Side-chain replacements in an antibody Fv directed at a FeoA-like domain

The target is a bacterial ferrous iron transporter FeoA-like domain-containing protein.

Target sequence: MKEHRSIRQMAVGEKACIARISAEGELGRRIRDMGLVPGAEVEIVGRAPLNDPVALRLKGFTLSLRNNEADYLFVAKRNGDQA

Starting Fv, numbered sequentially along each chain: VH: EVQLVQSGGGLVKPGGSLRLSCAASGINFDDSDMSWVRQAPGKGLEWVSVIKSEGKTGYADSVKGRFTISRDNSKNTLYLQMNSLRAEDTAVYYCARLYHDFALGSYFDYWGQGTLVTVSS VL: DIQMTQSPSSLSASVGDRVTITCRASQSIGNFLNWYQQKPGKAPKLLIYAANRLQSGVPSRFSGSGSETEFTLTISSLHPDDFATYYCQQGLFTSPITFGQGTKVEIK

The two are predicted to dock like this:
């Protein structure tokens, strides 16, 4: 299994693919319904000055994640980065 | 019914201090982010400060080092301590609840009635 | 910091007119744009959040549109109760939170 990083560890401008989502229940359903699913490509497009919330770009829209929401999202490097 | 009831305004000389209070009811105050927004006479809205439910704070550059936002969750009350007041701090001060959702962003859904602070010689 | 610019600063209109107010962000804010109404002597009141979502209790003659950097508030048919000042506000970042300078809608 490849090592997975938290969304919170991504730099502004960094792109990655969602590898794992650990959220359950209603929060997990809402996260997946917005298109945050394994394989989705995401980009960090900005962070508030105190690192919360973070602006995350998906294809066609932007989400605003607080740290306690971002803690459920894990990414893998894009294809070929560590291969 | 949600109510944000403000108190503590008044007239103060330049260099003076004043503490504003905002008592909340009808919301889960412990889980709410809270903010102060002010409006100088005849002017627009200006954000002043925010305190997150976990206690993190943020300030507008114009008030950093002079104003302190705080909360007492046991009393469901938000405070703004204003020190070293200047004429340009004259405004109506509103407390407001800042709601956040990852798909909807942040917005002010409940507002207090406003408290006038006048800083004048 | 994200600068919010409203246009126009004021306008005069008659009951029944269609009114459009615009708000431009200095950088993309996704759909995180809010609109508030304020009457003299009163606190602001949330009208629209997330660009196009109507707050509970707000009449359906109010609508919002736009994304990224350009947003509009439309009142389809102006009522006497709608003469007020309107503010946009970016909801992407919370330190600082930024408002537009306001648009005053006055009776013609």
């Amino acid at each position: 299994m490849k090592e997975h990083r938290s969304i919170r560890q991504m730099a502004v401008g960094e792109k990655a693919c969602i590898a794992r989502i650990s959220a359950e229940g209603e929060l997990g359903r809402r996260i997946r319904d917005m298109g945050l699913v394994p394989g989705a490509e995401v980009e960090i497009v900005g962070r508030a000055p105190l690192n919360d919330p973070v602006a995350l770009r998906l294809k066609g829209f932007t989400l605003s994640l607080r740290n306690n929401e971002a803690d459920y999202l894990f990414v893998a490097k894009r294809n070929g980065d560590q291969a | 019914e949600v109510q944000l009831v403000q108190s503590g305004g008044g007239l103060v000389k330049p260099g003076g201090s004043l503490r504003l209070s905002c008592a909340a009811s009808g919301i889960n105050f412990d889980d709410s982010d809270m903010s102060w927004v002010r409006q100088a006479p005849g002017k627009g809205l200006e954000w002043v400060s925010v305190i997150k439910s976990e206690g993190k704070t943020g300030y507008a550059d114009s008030v950093k080092g002079r104003f302190t936002i705080s909360r007492d969750n046991s009393k469901n009350t938000l405070y703004l301590q204003m020190n070293s007041l200047r004429a340009e701090d004259t405004a109506v001060y509103y407390c407001a609840r800042l709601y956040h959702d990852f798909a909807l962003g942040s917005y002010f859904d409940y507002w207090g009635q406003g408290t006038l602070v006048t800083v004048s010689s | 910091d994200i600068q919010m610019t409203q246009s126009p600063s004021s306008l005069s209109a008659s009951v029944g007119d269609r009114v459009t107010i615009t708000c431009r962000a200095s950088q993309s804010i996704g759909n995180f744009l809010n609109w508030y109404q304020q009457k003299p002597g009163k606190a602001p009141k949330l009208l629209i959040y997330a660009a196009n979502r109507l707050q509970s209790g707000v009449p359906s003659r109010f609508s919002g549109s736009g994304s990224e950097t350009e947003f509009t508030l439309t009142i389809s048919s102006l009522h006497p109760d709608d003469f007020a000042t309107y503010y946009c506000q970016q909801g992407l970042f919370t330190s600082p939170i930024t408002f537009g300078q306001g648009t005053k809608v006055e009776i013609k």

All structures and binding changes described here are computed predictions rather than measurements.

Design 1. With heavy-chain F102M and light-chain S95D, affinity is estimated to be higher than that of the starting Fv. In CDR-H3, Met102 gives up the phenylalanine's contacts with target Ile31 and Leu63, but keeps those with Arg30, Met34, Leu65 and Glu69, and the backbone hydrogen bond to Ser64. In CDR-L3, Asp95 rests against target Pro49 and Leu50, whereas serine only grazed Pro49. Heavy-chain His100 gains a hydrogen bond to target Ser64, and heavy-chain Ala103 leaves target Met34. Neither replacement can be credited alone, and both enter the baseline, the best design so far.

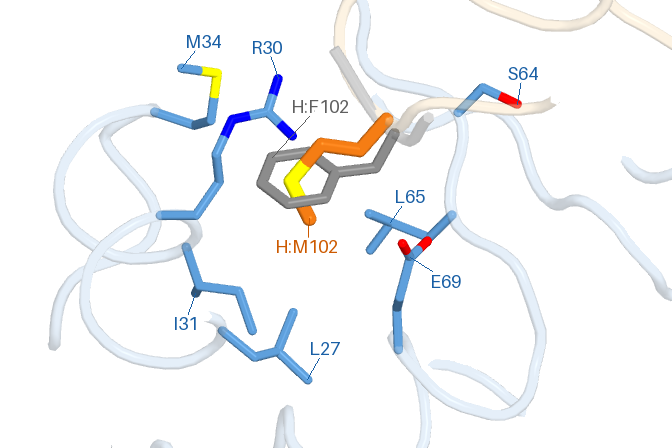
Heavy-chain F102M near target Arg30, Met34, Leu65 and Glu69, with the old side chain gray, the new one orange and target residues blue. In every panel, a dashed line is a polar contact in that particular model; a bond that most other predictions lack is treated as absent in the text.

Design 2. After heavy-chain T57K and light-chain F32W, predicted affinity stands below the baseline's. Position 57, in CDR-H2, hardly reaches target Leu50 with either side chain. In CDR-L1, Trp32 covers the target strand from Thr62 to Ser64, as phenylalanine did, and extends to Ala55. However, light-chain Leu92 loses Ala55, and light-chain Glu68 loses its salt bridge to target Arg57. The larger ring may displace its neighbors, although the lysine could also contribute. The pair is dropped.

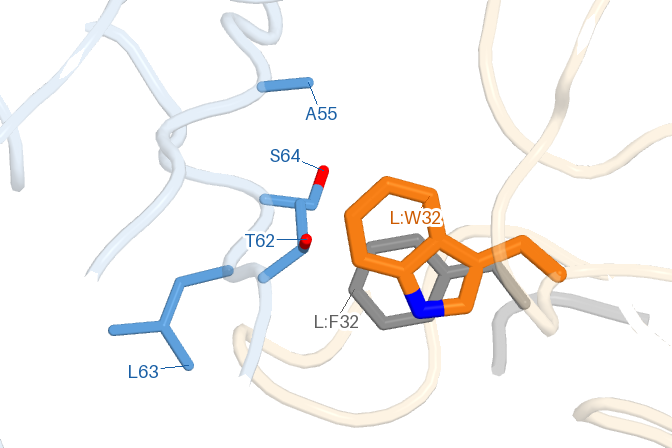
Light-chain F32W beside target Ala55, Thr62, Leu63 and Ser64.

Design 3. In terms of binding, light-chain S28N is predicted to leave the Fv on par with the baseline. Ser28, in CDR-L1, has no lasting target contact, whereas asparagine lies against target Arg57 and hydrogen-bonds to it through both backbone and side chain. The salt bridge from light-chain Glu68 to that arginine disappears, so one polar partner seems merely to substitute for another. Ser28 stays.

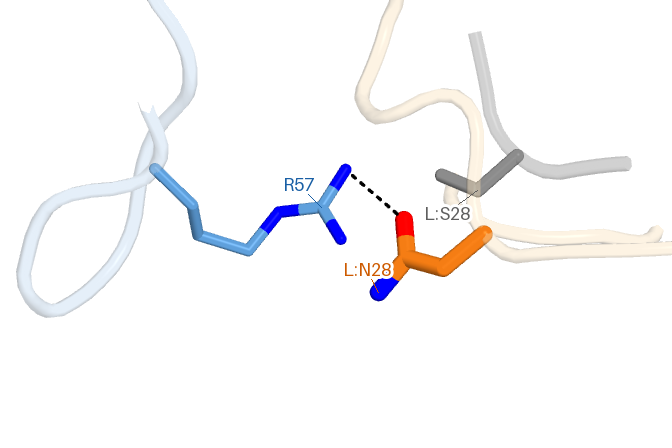
Light-chain S28N next to target Arg57.

Design 4. The expected effect of light-chain D95N is that binding gets neither stronger nor weaker. The amide sits more loosely against target Pro49 and Leu50 than the carboxylate did. Because asparagine preserves the size and polarity of aspartate without its charge, the result suggests that negative charge is dispensable here. The baseline keeps Asp95.

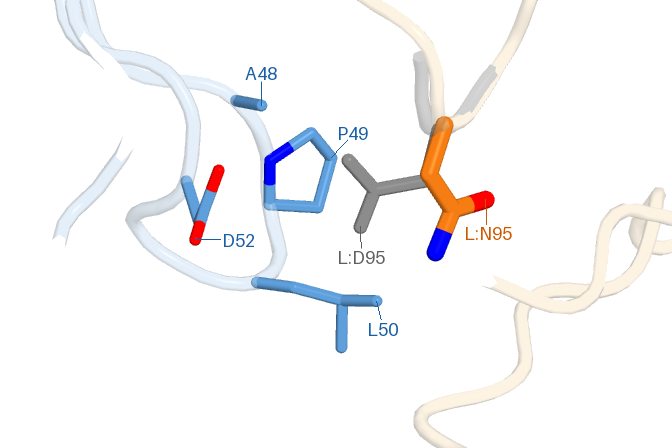
Light-chain D95N at the target loop containing Ala48, Pro49, Leu50 and Asp52.

Design 5. For heavy-chain K52R with heavy-chain G58E, the computed outcome is essentially no change in target engagement. In CDR-H2, Arg52 preserves the lysine's salt bridge and hydrogen bond to target Asp52 and adds packing, but it also presses against the like-charged target Arg66. Glu58, like glycine, only skims the target. Meanwhile, light-chain Thr94 takes over target Gly46 and Arg47 from light-chain Phe93, which also loses Ala48. Gains and losses may cancel, and neither replacement is kept.

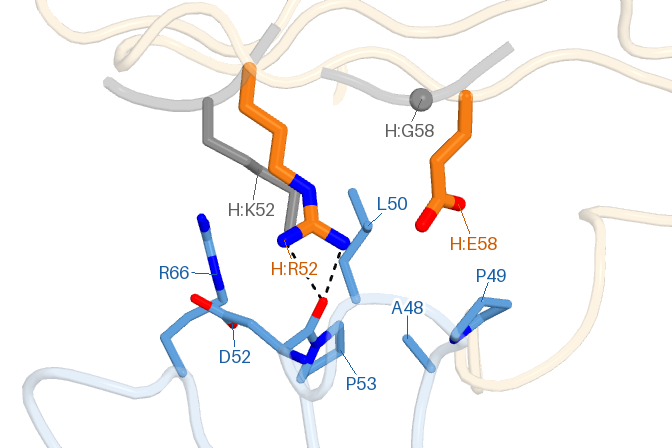
Heavy-chain K52R and G58E near target Pro49, Leu50, Asp52 and Arg66.

Design 6. With heavy-chain H100K and light-chain L92Q, affinity is estimated to be far lower than the baseline's. No reliable bound arrangement emerges, so the new contacts are unknown. In the baseline, His100 of CDR-H3 hydrogen-bonds to target Ser64 and lies against Arg66, while Leu92 of CDR-L3 covers target Ala55. A positive charge beside arginine and a polar amide against a methyl group are both plausible liabilities, but their effects cannot be separated. Both are discarded.

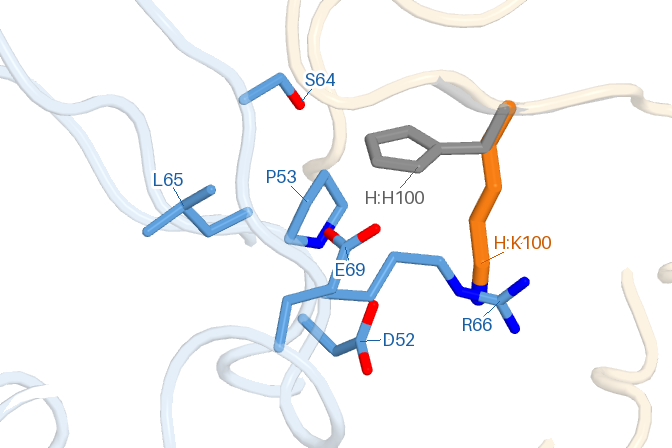
Heavy-chain H100K, with the variant superimposed on the earlier design's pose, near target Pro53, Ser64 and Arg66.

Design 7. After light-chain L92F, predicted affinity stands above the baseline's. Phenylalanine retains the leucine's contact with target Ala55 and reaches Gly46 as well. These two small strand residues offer little side-chain bulk, and a flat aromatic ring probably covers such a surface more fully than a branched aliphatic group. Phe92 joins the baseline.

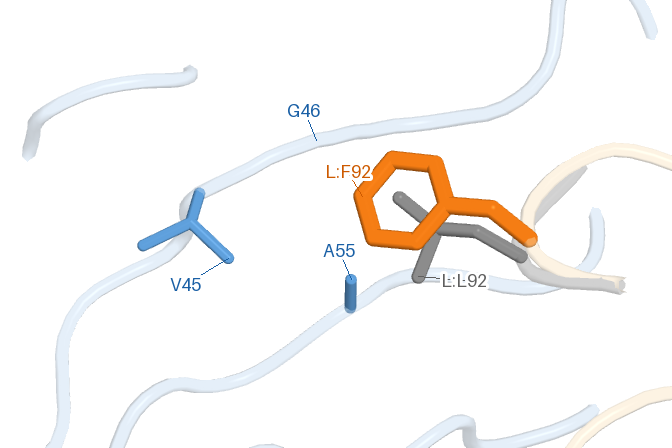
Light-chain L92F beside target Val45, Gly46 and Ala55.

Design 8. In terms of binding, heavy-chain T57W with heavy-chain M102S is predicted to make the Fv far inferior to the baseline. Trp57 remains as marginal to target Leu50 as threonine was. Ser102 adds hydrogen bonds to target Glu69 and the Ser64 backbone, but of the methionine's four packing partners it retains only Met34. Heavy-chain Asp101 loses its salt bridge to target Arg30, and heavy-chain Lys52 approaches the like-charged target Arg66. Lost nonpolar burial at 102 is a likely cause, though the tryptophan is not ruled out. The baseline is unchanged.

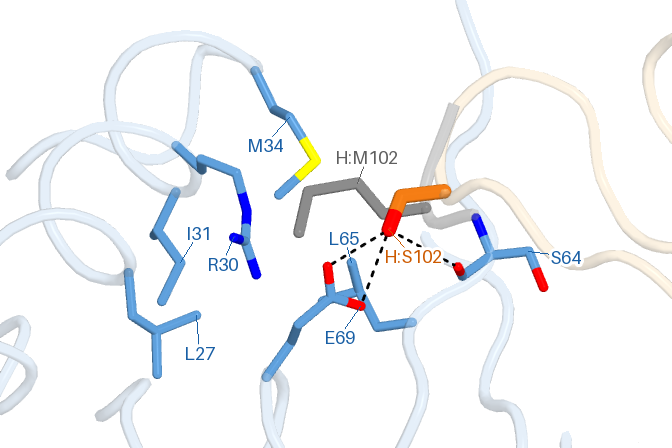
Heavy-chain M102S among target Arg30, Met34, Ser64, Leu65 and Glu69.

Design 9. The expected effect of light-chain F32K is that binding gets much weaker. The phenyl ring lay across target Thr62, Leu63 and Ser64, whereas lysine offers only a hydrogen bond to the Thr62 backbone. Light-chain Phe92 also loses target Gly46. A flexible, charged chain apparently cannot stand in for a ring spread over this strand, and Phe32 is retained.

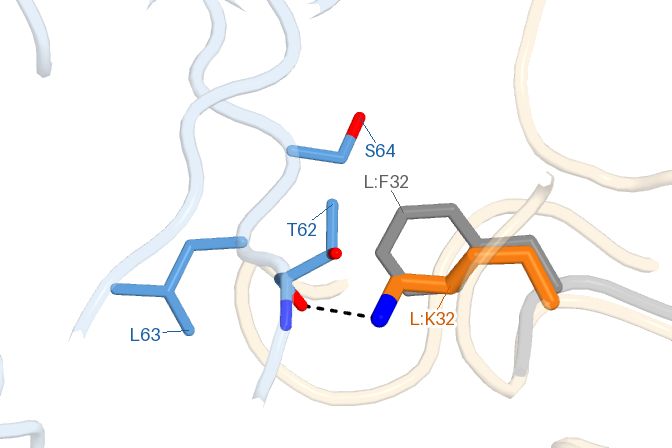
Light-chain F32K facing target Thr62, Leu63 and Ser64.

Design 10. For light-chain D95M, the computed outcome is a loss of target engagement. Both aspartate and methionine lie against target Leu50, so the contacts do not explain the difference. Taken with the tolerated asparagine, it suggests that this position prefers a short polar group despite its nonpolar neighbor. Methionine is not adopted.

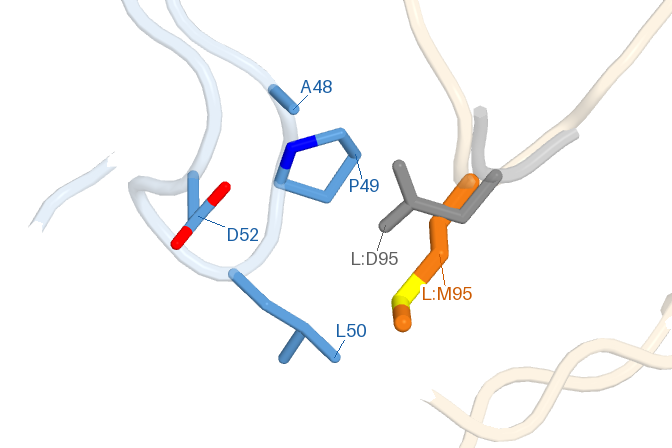
Light-chain D95M near target Pro49, Leu50 and Asp52.

Design 11. With heavy-chain T57V, affinity is estimated to be close to the baseline's. Valine exchanges the threonine hydroxyl for a methyl group of similar size, and neither residue does more than brush target Leu50. The hydroxyl appears to contribute little at this edge of the interface. Thr57 remains.

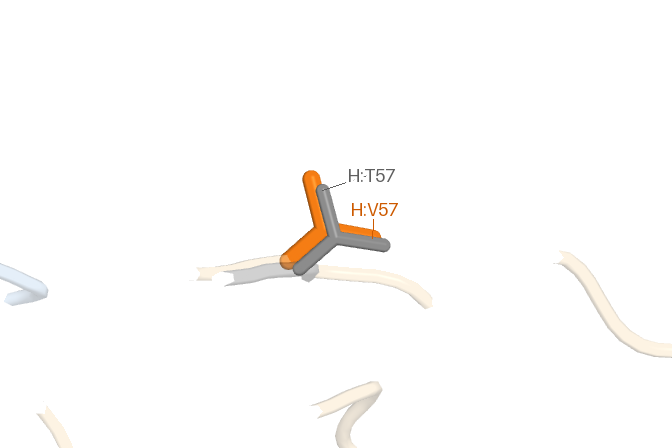
Heavy-chain T57V, with no target residue close enough to be drawn.

Design 12. After light-chain T94P, predicted affinity stands above the baseline's. Threonine made only glancing contact with target Asp52 and Pro53, while proline settles against Pro53. The two rings provide a compact nonpolar contact, and proline's restricted backbone may also steady CDR-L3. Pro94 is carried forward.

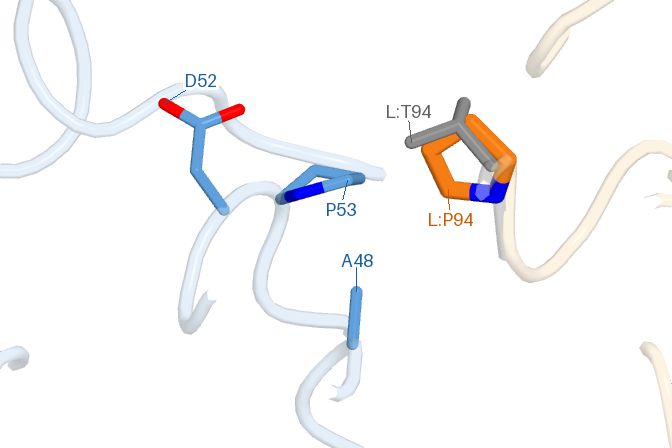
Light-chain T94P beside target Ala48, Asp52 and Pro53.

Design 13. In terms of binding, heavy-chain K56Y with light-chain D95I is predicted to make the Fv inferior to the baseline. In CDR-H2, Tyr56 packs against target Leu50, which the lysine hardly touched. In the current baseline, Asp95 contacts target Pro49 and Leu50 and hydrogen-bonds to the Leu50 backbone. Isoleucine cannot make that side-chain bond and keeps only Pro49, which light-chain Phe93 now loses. This fits a polar preference at 95, although the tyrosine's share is unknown. Neither is kept.

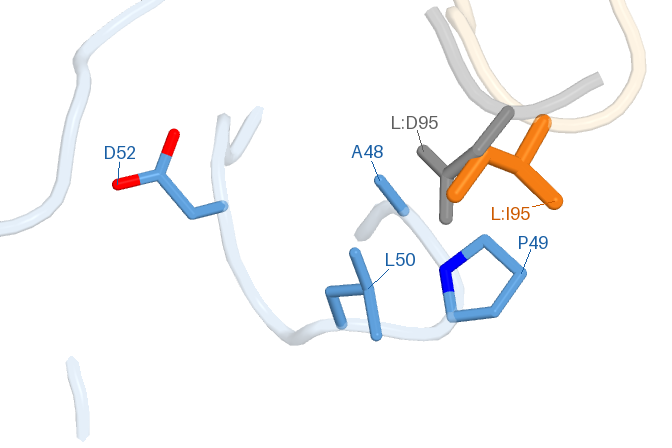
Light-chain D95I near target Ala48, Pro49 and Leu50.

Design 14. The expected effect of heavy-chain G58Y is that binding gets weaker. Tyrosine turns the glycine's faint contact with target Leu50 into real packing, but heavy-chain Lys52 loses its hydrogen bond to the backbone of target Asp52. The bulky ring may disturb the fit of CDR-H2 by more than the added contact repays. Gly58 stays.

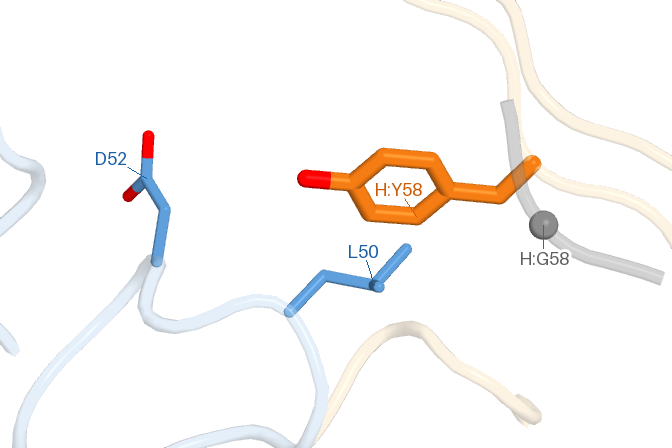
Heavy-chain G58Y near target Leu50 and Asp52.

Design 15. For heavy-chain G105S, the computed outcome is a large loss of target engagement. Gly105, in CDR-H3, scarcely meets target Ser64, whereas serine hydrogen-bonds to it. Elsewhere, light-chain Asp95 loses target Pro49. These small changes do not account for so large an effect, and the loop may need the close clearance or backbone angles that glycine allows. Glycine is retained.

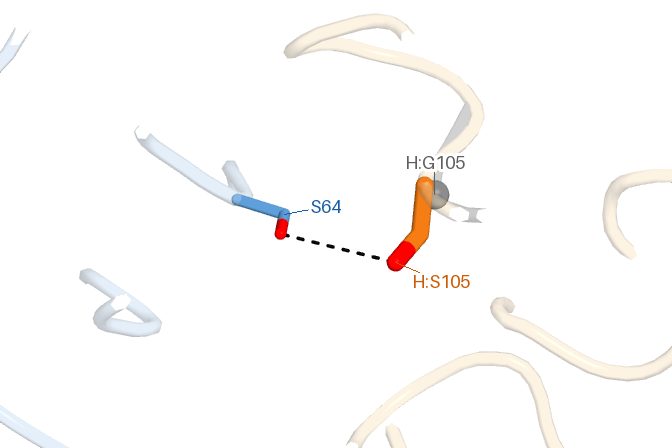
Heavy-chain G105S next to target Ser64.

Design 16. With light-chain D95G, affinity is estimated to be lower than the baseline's. Removing the side chain eliminates the packing and hydrogen bond at target Leu50, leaving only a trace of contact with Pro49. Heavy-chain Lys52 also comes near the like-charged target Arg66. A short polar side chain at 95 thus seems more useful than an empty space, and Asp95 is kept.

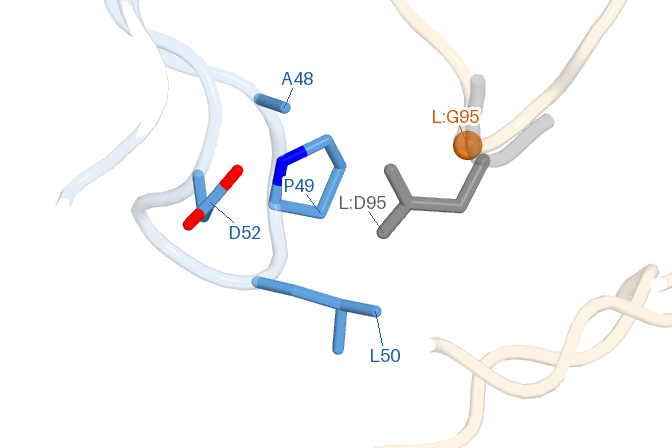
Light-chain D95G at target Ala48, Pro49, Leu50 and Asp52.

The best design overall is design 12, which carries heavy-chain F102M and light-chain L92F, T94P and S95D. Its interface is modelled with confidence, and its predicted binding is far stronger than that of the starting Fv.

Its sequence: VH: EVQLVQSGGGLVKPGGSLRLSCAASGINFDDSDMSWVRQAPGKGLEWVSVIKSEGKTGYADSVKGRFTISRDNSKNTLYLQMNSLRAEDTAVYYCARLYHDMALGSYFDYWGQGTLVTVSS VL: DIQMTQSPSSLSASVGDRVTITCRASQSIGNFLNWYQQKPGKAPKLLIYAANRLQSGVPSRFSGSGSETEFTLTISSLHPDDFATYYCQQGFFPDPITFGQGTKVEIK

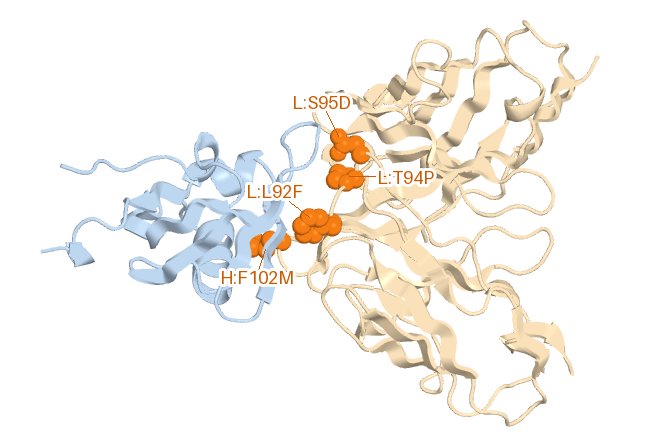
The whole final complex, with the target pale blue, the binder pale orange and the side chains that differ from the start as orange spheres.

Against this target, the predictions favor nonpolar coverage by the light chain: phenylalanine at 32 across the target's Thr62 to Ser64 strand, phenylalanine at 92 over Gly46 and Ala55, and proline at 94 against Pro53. Light-chain Phe93, never replaced, spans target Gly46 to Pro49. Light-chain position 95 does best with a short polar residue, aspartate or asparagine, beside target Pro49 and Leu50.

In the heavy chain, the favored design has methionine at 102 between the target's helical residues and Leu65, histidine at 100 bonded to target Ser64, and glycine at 105, although the first two were only ever changed alongside other positions. Salt bridges join heavy-chain Asp33, Lys52 and Asp101 to target Arg66, Asp52 and Arg30, respectively, and light-chain Glu68 to target Arg57.

The predictions argue against lysine at light-chain 32, methionine or glycine at light-chain 95, tyrosine at heavy-chain 58, and even a side chain as small as serine at heavy-chain 105. Paired replacements also cast doubt on tryptophan at light-chain 32, glutamine at light-chain 92, isoleucine at light-chain 95, lysine at heavy-chain 100 and serine at heavy-chain 102. Added hydrogen bonds alone do not secure a predicted gain, and extra packing is favored where it leaves the neighboring contacts intact.